The target is the small, acid-soluble spore protein Tlp from Bacillales.

Target sequence: MTKHNQPKPDDRSDNVEKLQDNIQNTIENMEEAEASMETASEEQKQAIQQKNERRRESIKGMREEASDEAHDH

Starting antibody Fv, with heavy (H:) and light (L:) chains each numbered sequentially: VH: QVQLRESGPGLVKPSQTLSLTCTVSGDYDPDEIYTWNWIRQRPGRGLEWIGYITFNGLTRYNPSLRSRIAISLETAKNQLSLRLSSVSAADTAIYYCARITIYFEGTLVIHLMEFWGQGTLVTVSS VL: DIQMTQSPSSLSASVGDRVTITCRASHNISNKLNWYQQKPGKAPKLLIYARSNLKSGVPSRFSGSGSRTDFTLTISSLQPEDFAAYYCQQVTSRSVTFGQGTRLEIK

In silico complex, binder last:
């Protein structure tokens, strides 16, 4: 049975769900980081801001990719 | 602009399941991050959040109602659904659907619930 | 989990009055607070988001302030069309909670 060894042609639906789960998790991580800012040192605030900027860019890319993959189905 | 409209039976008998749909229409940016929400308002009471579903089907529910709620999304039909099981007179309310748009202002996460349906009254009575 | 306590539950005021409505969170919610107006028979309308940002099209007599757990909606000079119910809302990806509401009645 060689069919079980081949890549599945519709892995894209799994990828959309995984991307959207990652988006939600990343947003929640941004929110947790925001909550910690009030008690953070200036050094910690700068680190949080830089990380959340990277998270923001990552979310944008993942959202665009999820839209493209959803439309292909 | 996105538009929402609730529909369903106006009367439901006690112990049955309340089932509502929200039809989504109009133009919106497909790359936006959003959640689809159900809210209710019992007579003479305030607004009560029921739960949401994300565009990929992840749900979160109000803990006080969680055991009785099911929210689902039928993207091919542009429809959001609410099922609330084992209803009683306490579930008589106007039910709204609404969309939250999530966007970012610098490092801040902003949640806007600015698009609401007109609401639909559901009465639970024998 | 997070509770939002709004006060007063109702009030009467005259046109031209300054009105304040308060909202208290059971936990620090940072700036994750919105304010809504609801007129009889209508869906709620977003007024203020993220504590103090005025939604486009909302009159400048409305303002929001506060921090952490204590938040205030202010109407600087009450107009007849401001007769409505007002709700605060805590909102994050994890949860959404409304205050109990405040009915504002115009004398």
């Amino acid at each position: 049975m060689t069919k079980h060894n081949q890549p599945k042609p519709d892995d894209r639906s799994d990828n959309v769900e995984k991307l959207q789960d990652n988006i939600q998790n990343t947003i929640e991580n941004m929110e947790e980081a925001e909550a910690s800012m009030e008690t953070a040192s200036e050094e910690q605030k700068q680190a949080i801001q830089q990380k959340n900027e990277r998270r923001r860019e990552s979310i944008k890319g993942m959202r665009e990719e999820a839209s493209d993959e959803a439309h292909d189905h | 602009q996105v538009q929402l409209r609730e529909s369903g039976p106006g009367l439901v008998k006690p112990s049955q399941t309340l089932s509502l749909t929200c039809t989504v229409s109009g133009d919106y940016d497909p790359d936006e991050i959003y959640t689809w929400n159900w809210i209710r308002q019992r007579p003479g009471r305030g607004l009560e959040w029921i739960g949401y579903i994300t565009f990929n089907g992840l749900t979160r529910y109000n803990p006080s109602l969680r055991s009785r709620i099911a929210i689902s999304l039928e993207t091919a039909k542009n429809q959001l659904s609410l099922r609330l099981s084992s209803v009683s007179a306490a579930d008589t309310a106007i039910y709204y659907c609404a969309r939250i748009t999530i966007y970012f202002e610098g490092t801040l996460v902003i949640h806007l619930m600015e698009f609401w349906g007109q609401g639909t009254l559901v009465t639970v009575s024998s | 989990d997070i509770q939002m306590t709004q006060s007063p539950s109702s009030l009467s005021a005259s046109v031209g009055d300054r009105v304040t409505i308060t909202c208290r969170a059971s936990h620090n919610i940072s700036n994750k607070l919105n304010w809504y107006q609801q007129k009889p028979g209508k869906a709620p309308k977003l007024l203020i988001y993220a504590r103090s940002n005025l939604k486009s099209g909302v009159p400048s007599r409305f303002s929001g302030s506060g921090s952490r757990t204590d938040f205030t909606l202010t109407i600087s000079s009450l107009q007849p069309e401001d007769f409505a119910a007002y709700y605060c809302q805590q909102v994050t990806s994890r949860s959404v909670t409304f205050g109990q509401g405040t009915r504002l009645e115009i004398k």

All structures and binding effects here come from computation rather than measurement.

The first mutant combines H:T107R, H:V109K and L:R94N. H:T107 lies against the target's Q49 and N52, H:V109 against M30, E31 and E34, and L:R94 forms salt bridges with E28 and E32. Computed binding goes down sharply. No reliable pose emerges, so the cause is uncertain, but a lysine may fit poorly where valine covers a methionine.

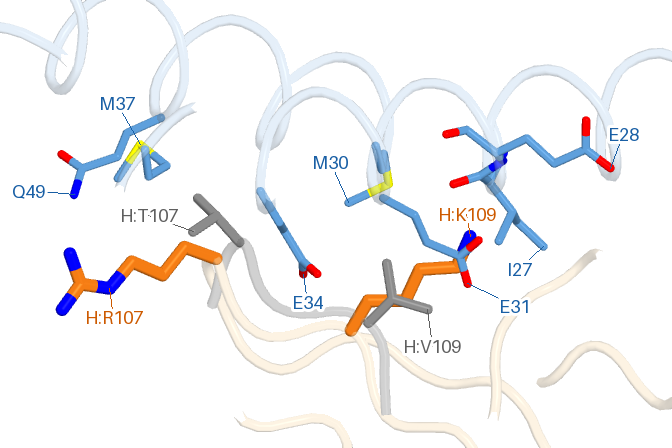
H:T107R and H:V109K overlaid on the earlier pose near M30, E31, E34 and Q49, with old side chains gray, new ones orange and target residues blue. Throughout, dashed lines are the polar contacts of just the one model drawn; the text counts only contacts that most of the models share.

Again from the starting design come H:F104Q, H:G106E, L:T92Y and L:R94Y. H:F104 rests on M30, R56 and I59, the H:G106 backbone hydrogen-bonds to R56, L:T92 grazes E31, and L:R94 pairs with E28 and E32. This mutant is predicted to bind far more weakly. Its placement is also unresolved, though trading a ring for a polar amide on a hydrophobic patch is a plausible cost.

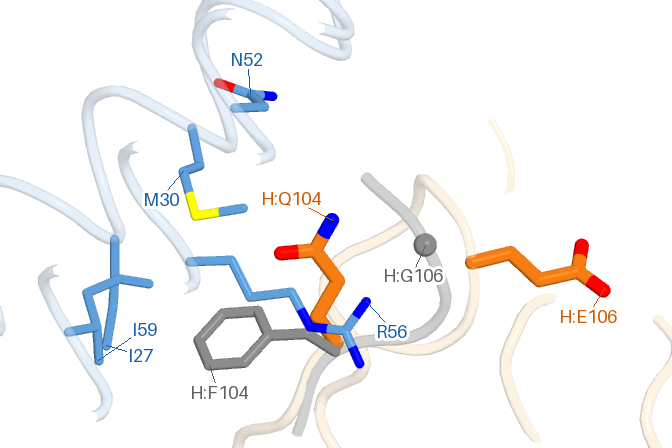
H:F104Q and H:G106E overlaid on the earlier pose near M30, R56 and I59.

Next are H:Y34N, H:R60Y and H:L108G. H:Y34 brushes R63, H:R60 makes a salt bridge with E28, and H:L108 meets E34 through both packing and a backbone hydrogen bond. Computed binding holds steady, and the starting design remains the running best. H:N34 leaves the target and H:G108 only skims E34, but H:Y60 hydrogen-bonds to E28, perhaps standing in for the salt bridge.

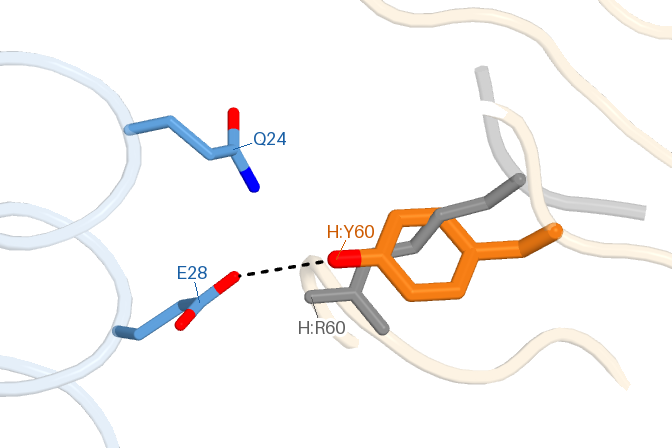
H:R60Y beside Q24 and E28.

H:Y34N is then joined by H:F55N, H:G106S and L:R94K. Besides H:Y34 near R63, these replace a ring lying on Q20 and R63, the glycine bonded to R56, and the arginine paired with E28 and E32. Predicted binding is about the same. H:S106 keeps the backbone bond and L:K94 the E32 salt bridge. H:N55 hardly reaches Q20, and the contacts do not explain why that costs so little.

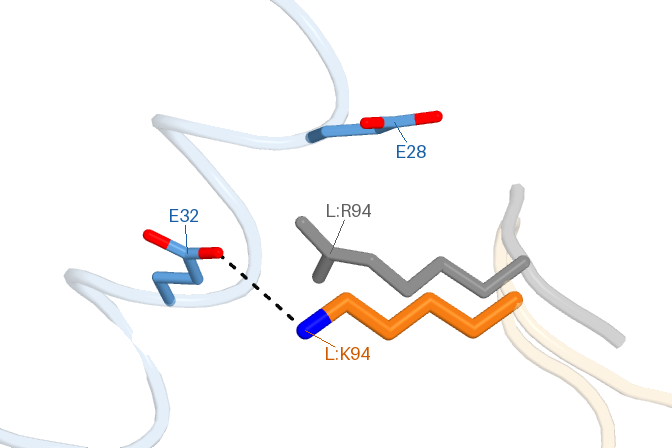
L:R94K beside E28 and E32.

Another mutant carries H:I33L, H:L58K and L:T92S. H:I33 sits against I59 and R63, H:L58 against Q24, and L:T92 at the edge of E31. Computed binding goes up, making this the running best. H:L33 now meets I23 and R63, while H:K58 and L:S92 touch the target only lightly. H:F55 gains I23, Q24 and I27, so better hydrophobic packing may outweigh a lost H:Y52 hydrogen bond to Q24.

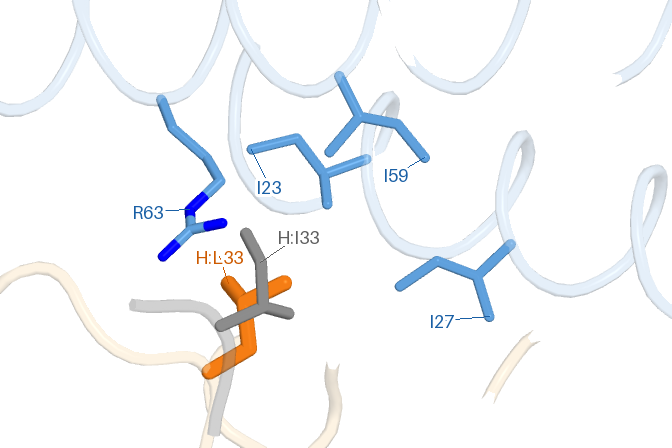
H:I33L among I23, I27, I59 and R63.

On this background, H:N56D alters an asparagine that lies along Q20 and Q24 and hydrogen-bonds to D21. The mutant is predicted to bind more weakly and is dropped. The D21 bond disappears, and nearby H:L33 and H:F55 lose hydrophobic contacts. Aspartate probably suffers because it cannot donate a hydrogen bond and brings a negative charge toward another.

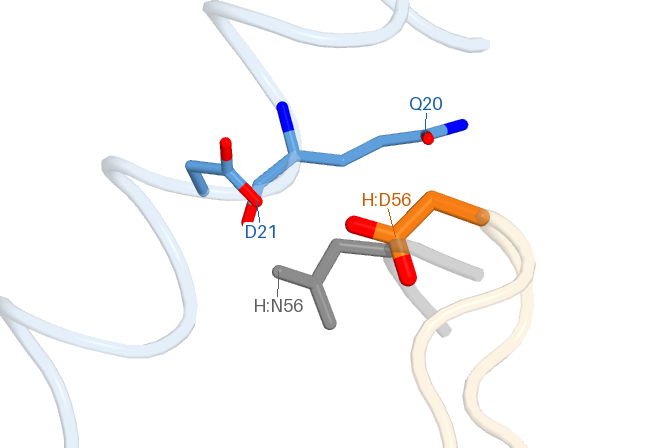
H:N56D near Q20 and D21, with the old binder overlaid on the new pose.

H:T107S removes a methyl group from a residue touching Q49, N52 and E53. Computed binding rises, and the serine joins the running best. It stays against Q49 and adds a backbone hydrogen bond to N52. The smaller side chain may let the loop settle into a better position against the helix.

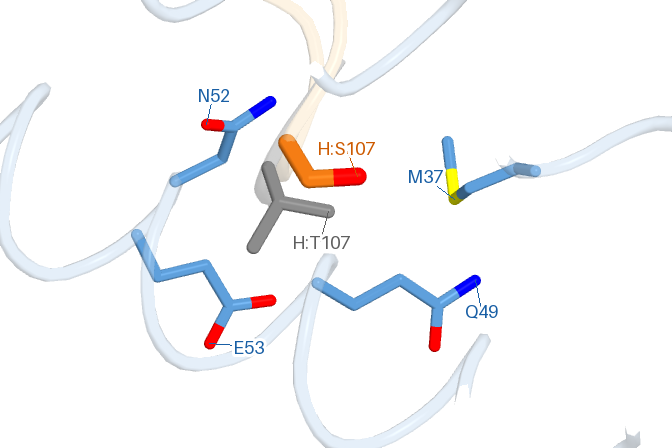
H:T107S near Q49, N52 and E53.

H:L33G, H:F104L and H:L108H follow together. H:L33 covers I23 and R63, H:F104 spans I27, M30, R56 and I59, and H:L108 leans on E34. Here computed binding goes down. H:H108 adds a hydrogen bond to E34, but H:G33 gives up nearly all its contact and H:L104 no longer reaches I27. Lost hydrophobic coverage is the likely cause.

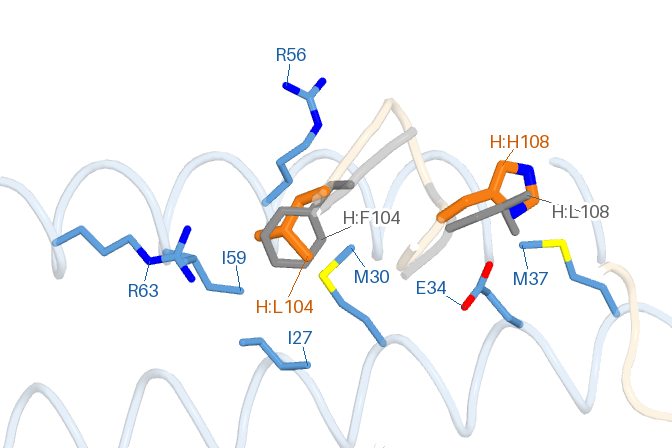
H:F104L and H:L108H near I27, M30, E34, R56 and I59.

The next mutant has H:Y28N, H:L33M, H:T54S and H:S107T. H:Y28 has no stable partner, H:L33 contacts I23 and R63, H:T54 grazes Q24, and H:S107 engages Q49 and N52. Predicted binding is essentially unchanged, so the running best stands. H:M33 loses I23 and H:T107 the backbone bond to N52. New polar contacts, including a hydrogen bond from H:S54 to Q24, may compensate.

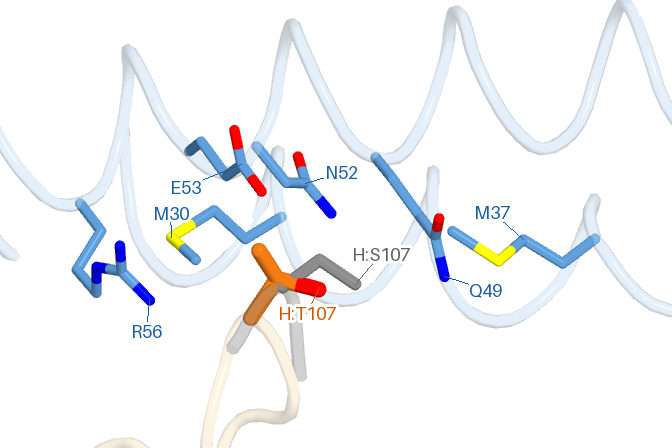
H:S107T near Q49, N52 and E53.

Now consider H:D31G, H:T54A, H:L108R and L:S30L. The H:D31 backbone bonds to R63, H:T54 skims Q24, H:L108 rests on E34, and L:S30 only brushes E34, A35 and E38. The mutant is predicted to bind more tightly and becomes the running best. H:R108 adds a salt bridge to E34, and L:L30 lies snugly along E34, A35 and E38. H:G31 keeps its bond, while H:Y28, H:D29 and H:P30 gain Q20, S67 and V16, respectively. Any of these could contribute, as no change is tested alone.

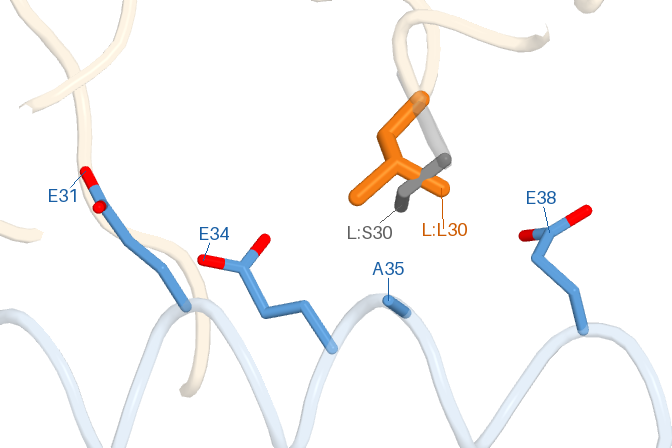
L:S30L beside E34, A35 and E38.

H:G106R puts a long, charged side chain where glycine offers just a backbone hydrogen bond to R56. Computed binding stays level, and glycine is retained. The arginine preserves that bond and forms a salt bridge with E53. An exposed ion pair may earn little once displaced water and lost flexibility are paid for.

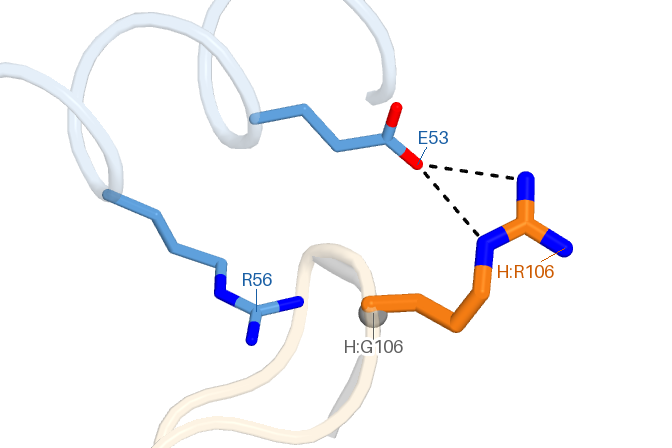
H:G106R beside E53 and R56.

H:Y103T replaces a tyrosine with no lasting target contact. The prediction scarcely moves, and the change is not kept. Threonine finds no partner either, which suggests that this side chain matters little to the interface.

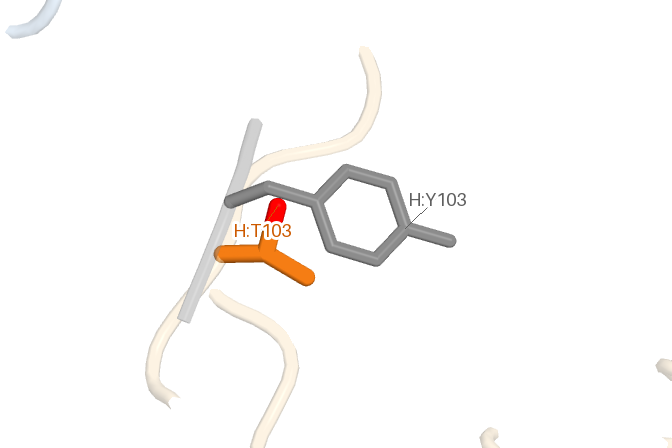
H:Y103T, with no target residue close enough to be drawn.

L:R94Y, now on its own, removes an arginine salt-bridged to E32. The mutant is predicted to bind about as tightly as the running best, which keeps its arginine. Tyrosine lies against E28 and hydrogen-bonds to E32, apparently a fair exchange. The earlier steep fall involving L:R94Y therefore probably owed more to the accompanying changes.

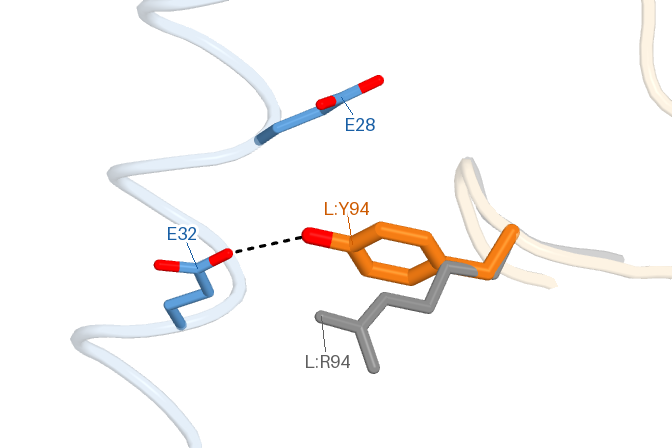
L:R94Y beside E28 and E32.

H:Y28N, H:L33D, H:F104Y and H:H111N come next. H:Y28 hydrogen-bonds to Q20 and H:H111 to E31, H:L33 covers I23 and R63, and H:F104 occupies the patch from I27 to I59. Computed binding falls. H:N111 keeps its bond and H:D33 pairs with R63, but H:N28 loses Q20, H:Y104 loses I27, and H:D29 and H:P30 shed contacts. Polar groups may be costly on this hydrophobic surface.

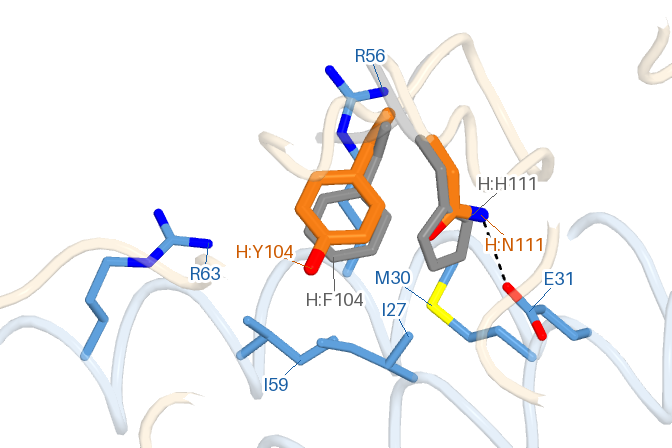
H:F104Y and H:H111N near I27, M30, E31, R56 and I59.

A further mutant combines H:Y28H, H:A54D, H:I102V and H:F104V. The original residues bond to Q20, graze Q24, touch I27 and span the I27, M30, R56 and I59 patch, respectively. Much weaker binding is predicted. H:V102 still meets I27 and H:D54 stays marginal, but H:H28 loses Q20 and H:V104 reaches neither I27 nor I59. Valine is probably too short for position 104, though the other changes may share the blame.

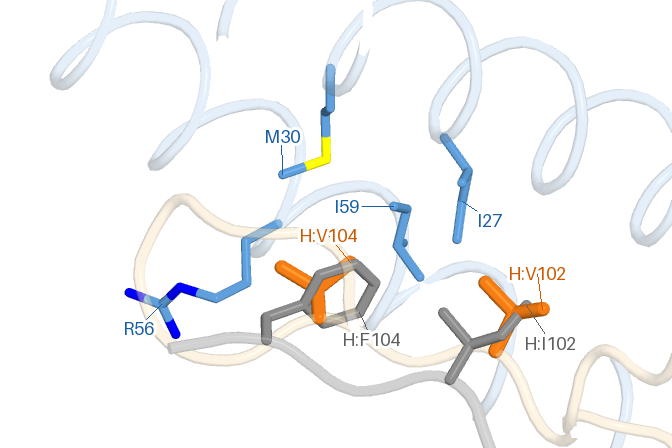
H:F104V and H:I102V near I27, M30, R56 and I59.

H:Y28S, H:P30I, H:G31T and L:S92N are also tested together. H:Y28 and the H:P30 backbone bond to Q20, the proline ring touches V16 and A70, the H:G31 backbone bonds to R63, and L:S92 skirts E31. Computed binding shows no clear shift. Both backbone bonds survive, and new H:T31 packing against R63, A66 and S67 may offset losses such as the tyrosine's bond to Q20.

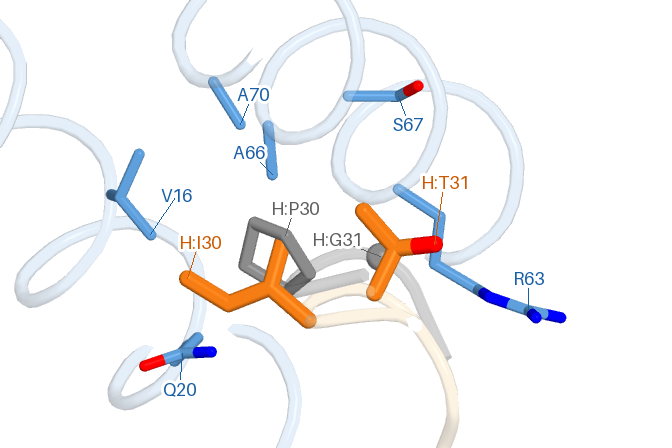
H:P30I and H:G31T near V16, Q20, R63, A66 and S67.

The best design overall carries H:D31G, H:I33L, H:T54A, H:L58K, H:T107S, H:L108R, L:S30L and L:T92S. It has a confidently modelled interface and is predicted to bind far more tightly than the starting design.

Final sequence: VH: QVQLRESGPGLVKPSQTLSLTCTVSGDYDPGELYTWNWIRQRPGRGLEWIGYIAFNGKTRYNPSLRSRIAISLETAKNQLSLRLSSVSAADTAIYYCARITIYFEGSRVIHLMEFWGQGTLVTVSS VL: DIQMTQSPSSLSASVGDRVTITCRASHNILNKLNWYQQKPGKAPKLLIYARSNLKSGVPSRFSGSGSRTDFTLTISSLQPEDFAAYYCQQVSSRSVTFGQGTRLEIK

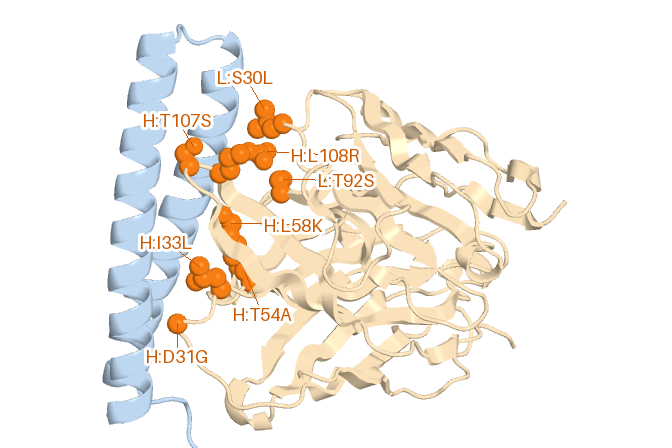
The final complex, with the target pale blue, the binder pale orange and side chains that differ from the start as orange spheres.

The predictions favor hydrophobic coverage of the target's I23, I27, M30 and I59, supplied by H:L33, H:F55, H:I102, H:F104 and H:V109. Phenylalanine at H:104 looks especially important: every mutant replacing it has lower computed binding, although each also carries other changes.

Around this patch, the models favor positive charges and hydrogen-bond donors facing acidic residues. H:K58 and H:R60 meet E28, H:H111 and L:S93 meet E31, L:R94 meets E32, H:R108 and L:K32 meet E34, and L:R68 meets E38, with L:L30 packed alongside. Tyrosine can serve at H:60 or L:94, and an extra salt bridge does not guarantee a gain. The best-supported single choices are a neutral amide at H:56, facing D21, and a small serine at H:107, beside N52.

On these predictions, avoid an acid next to D21, a smaller or more polar side chain at H:104, glycine or aspartate at H:33, and probably a charge at H:109.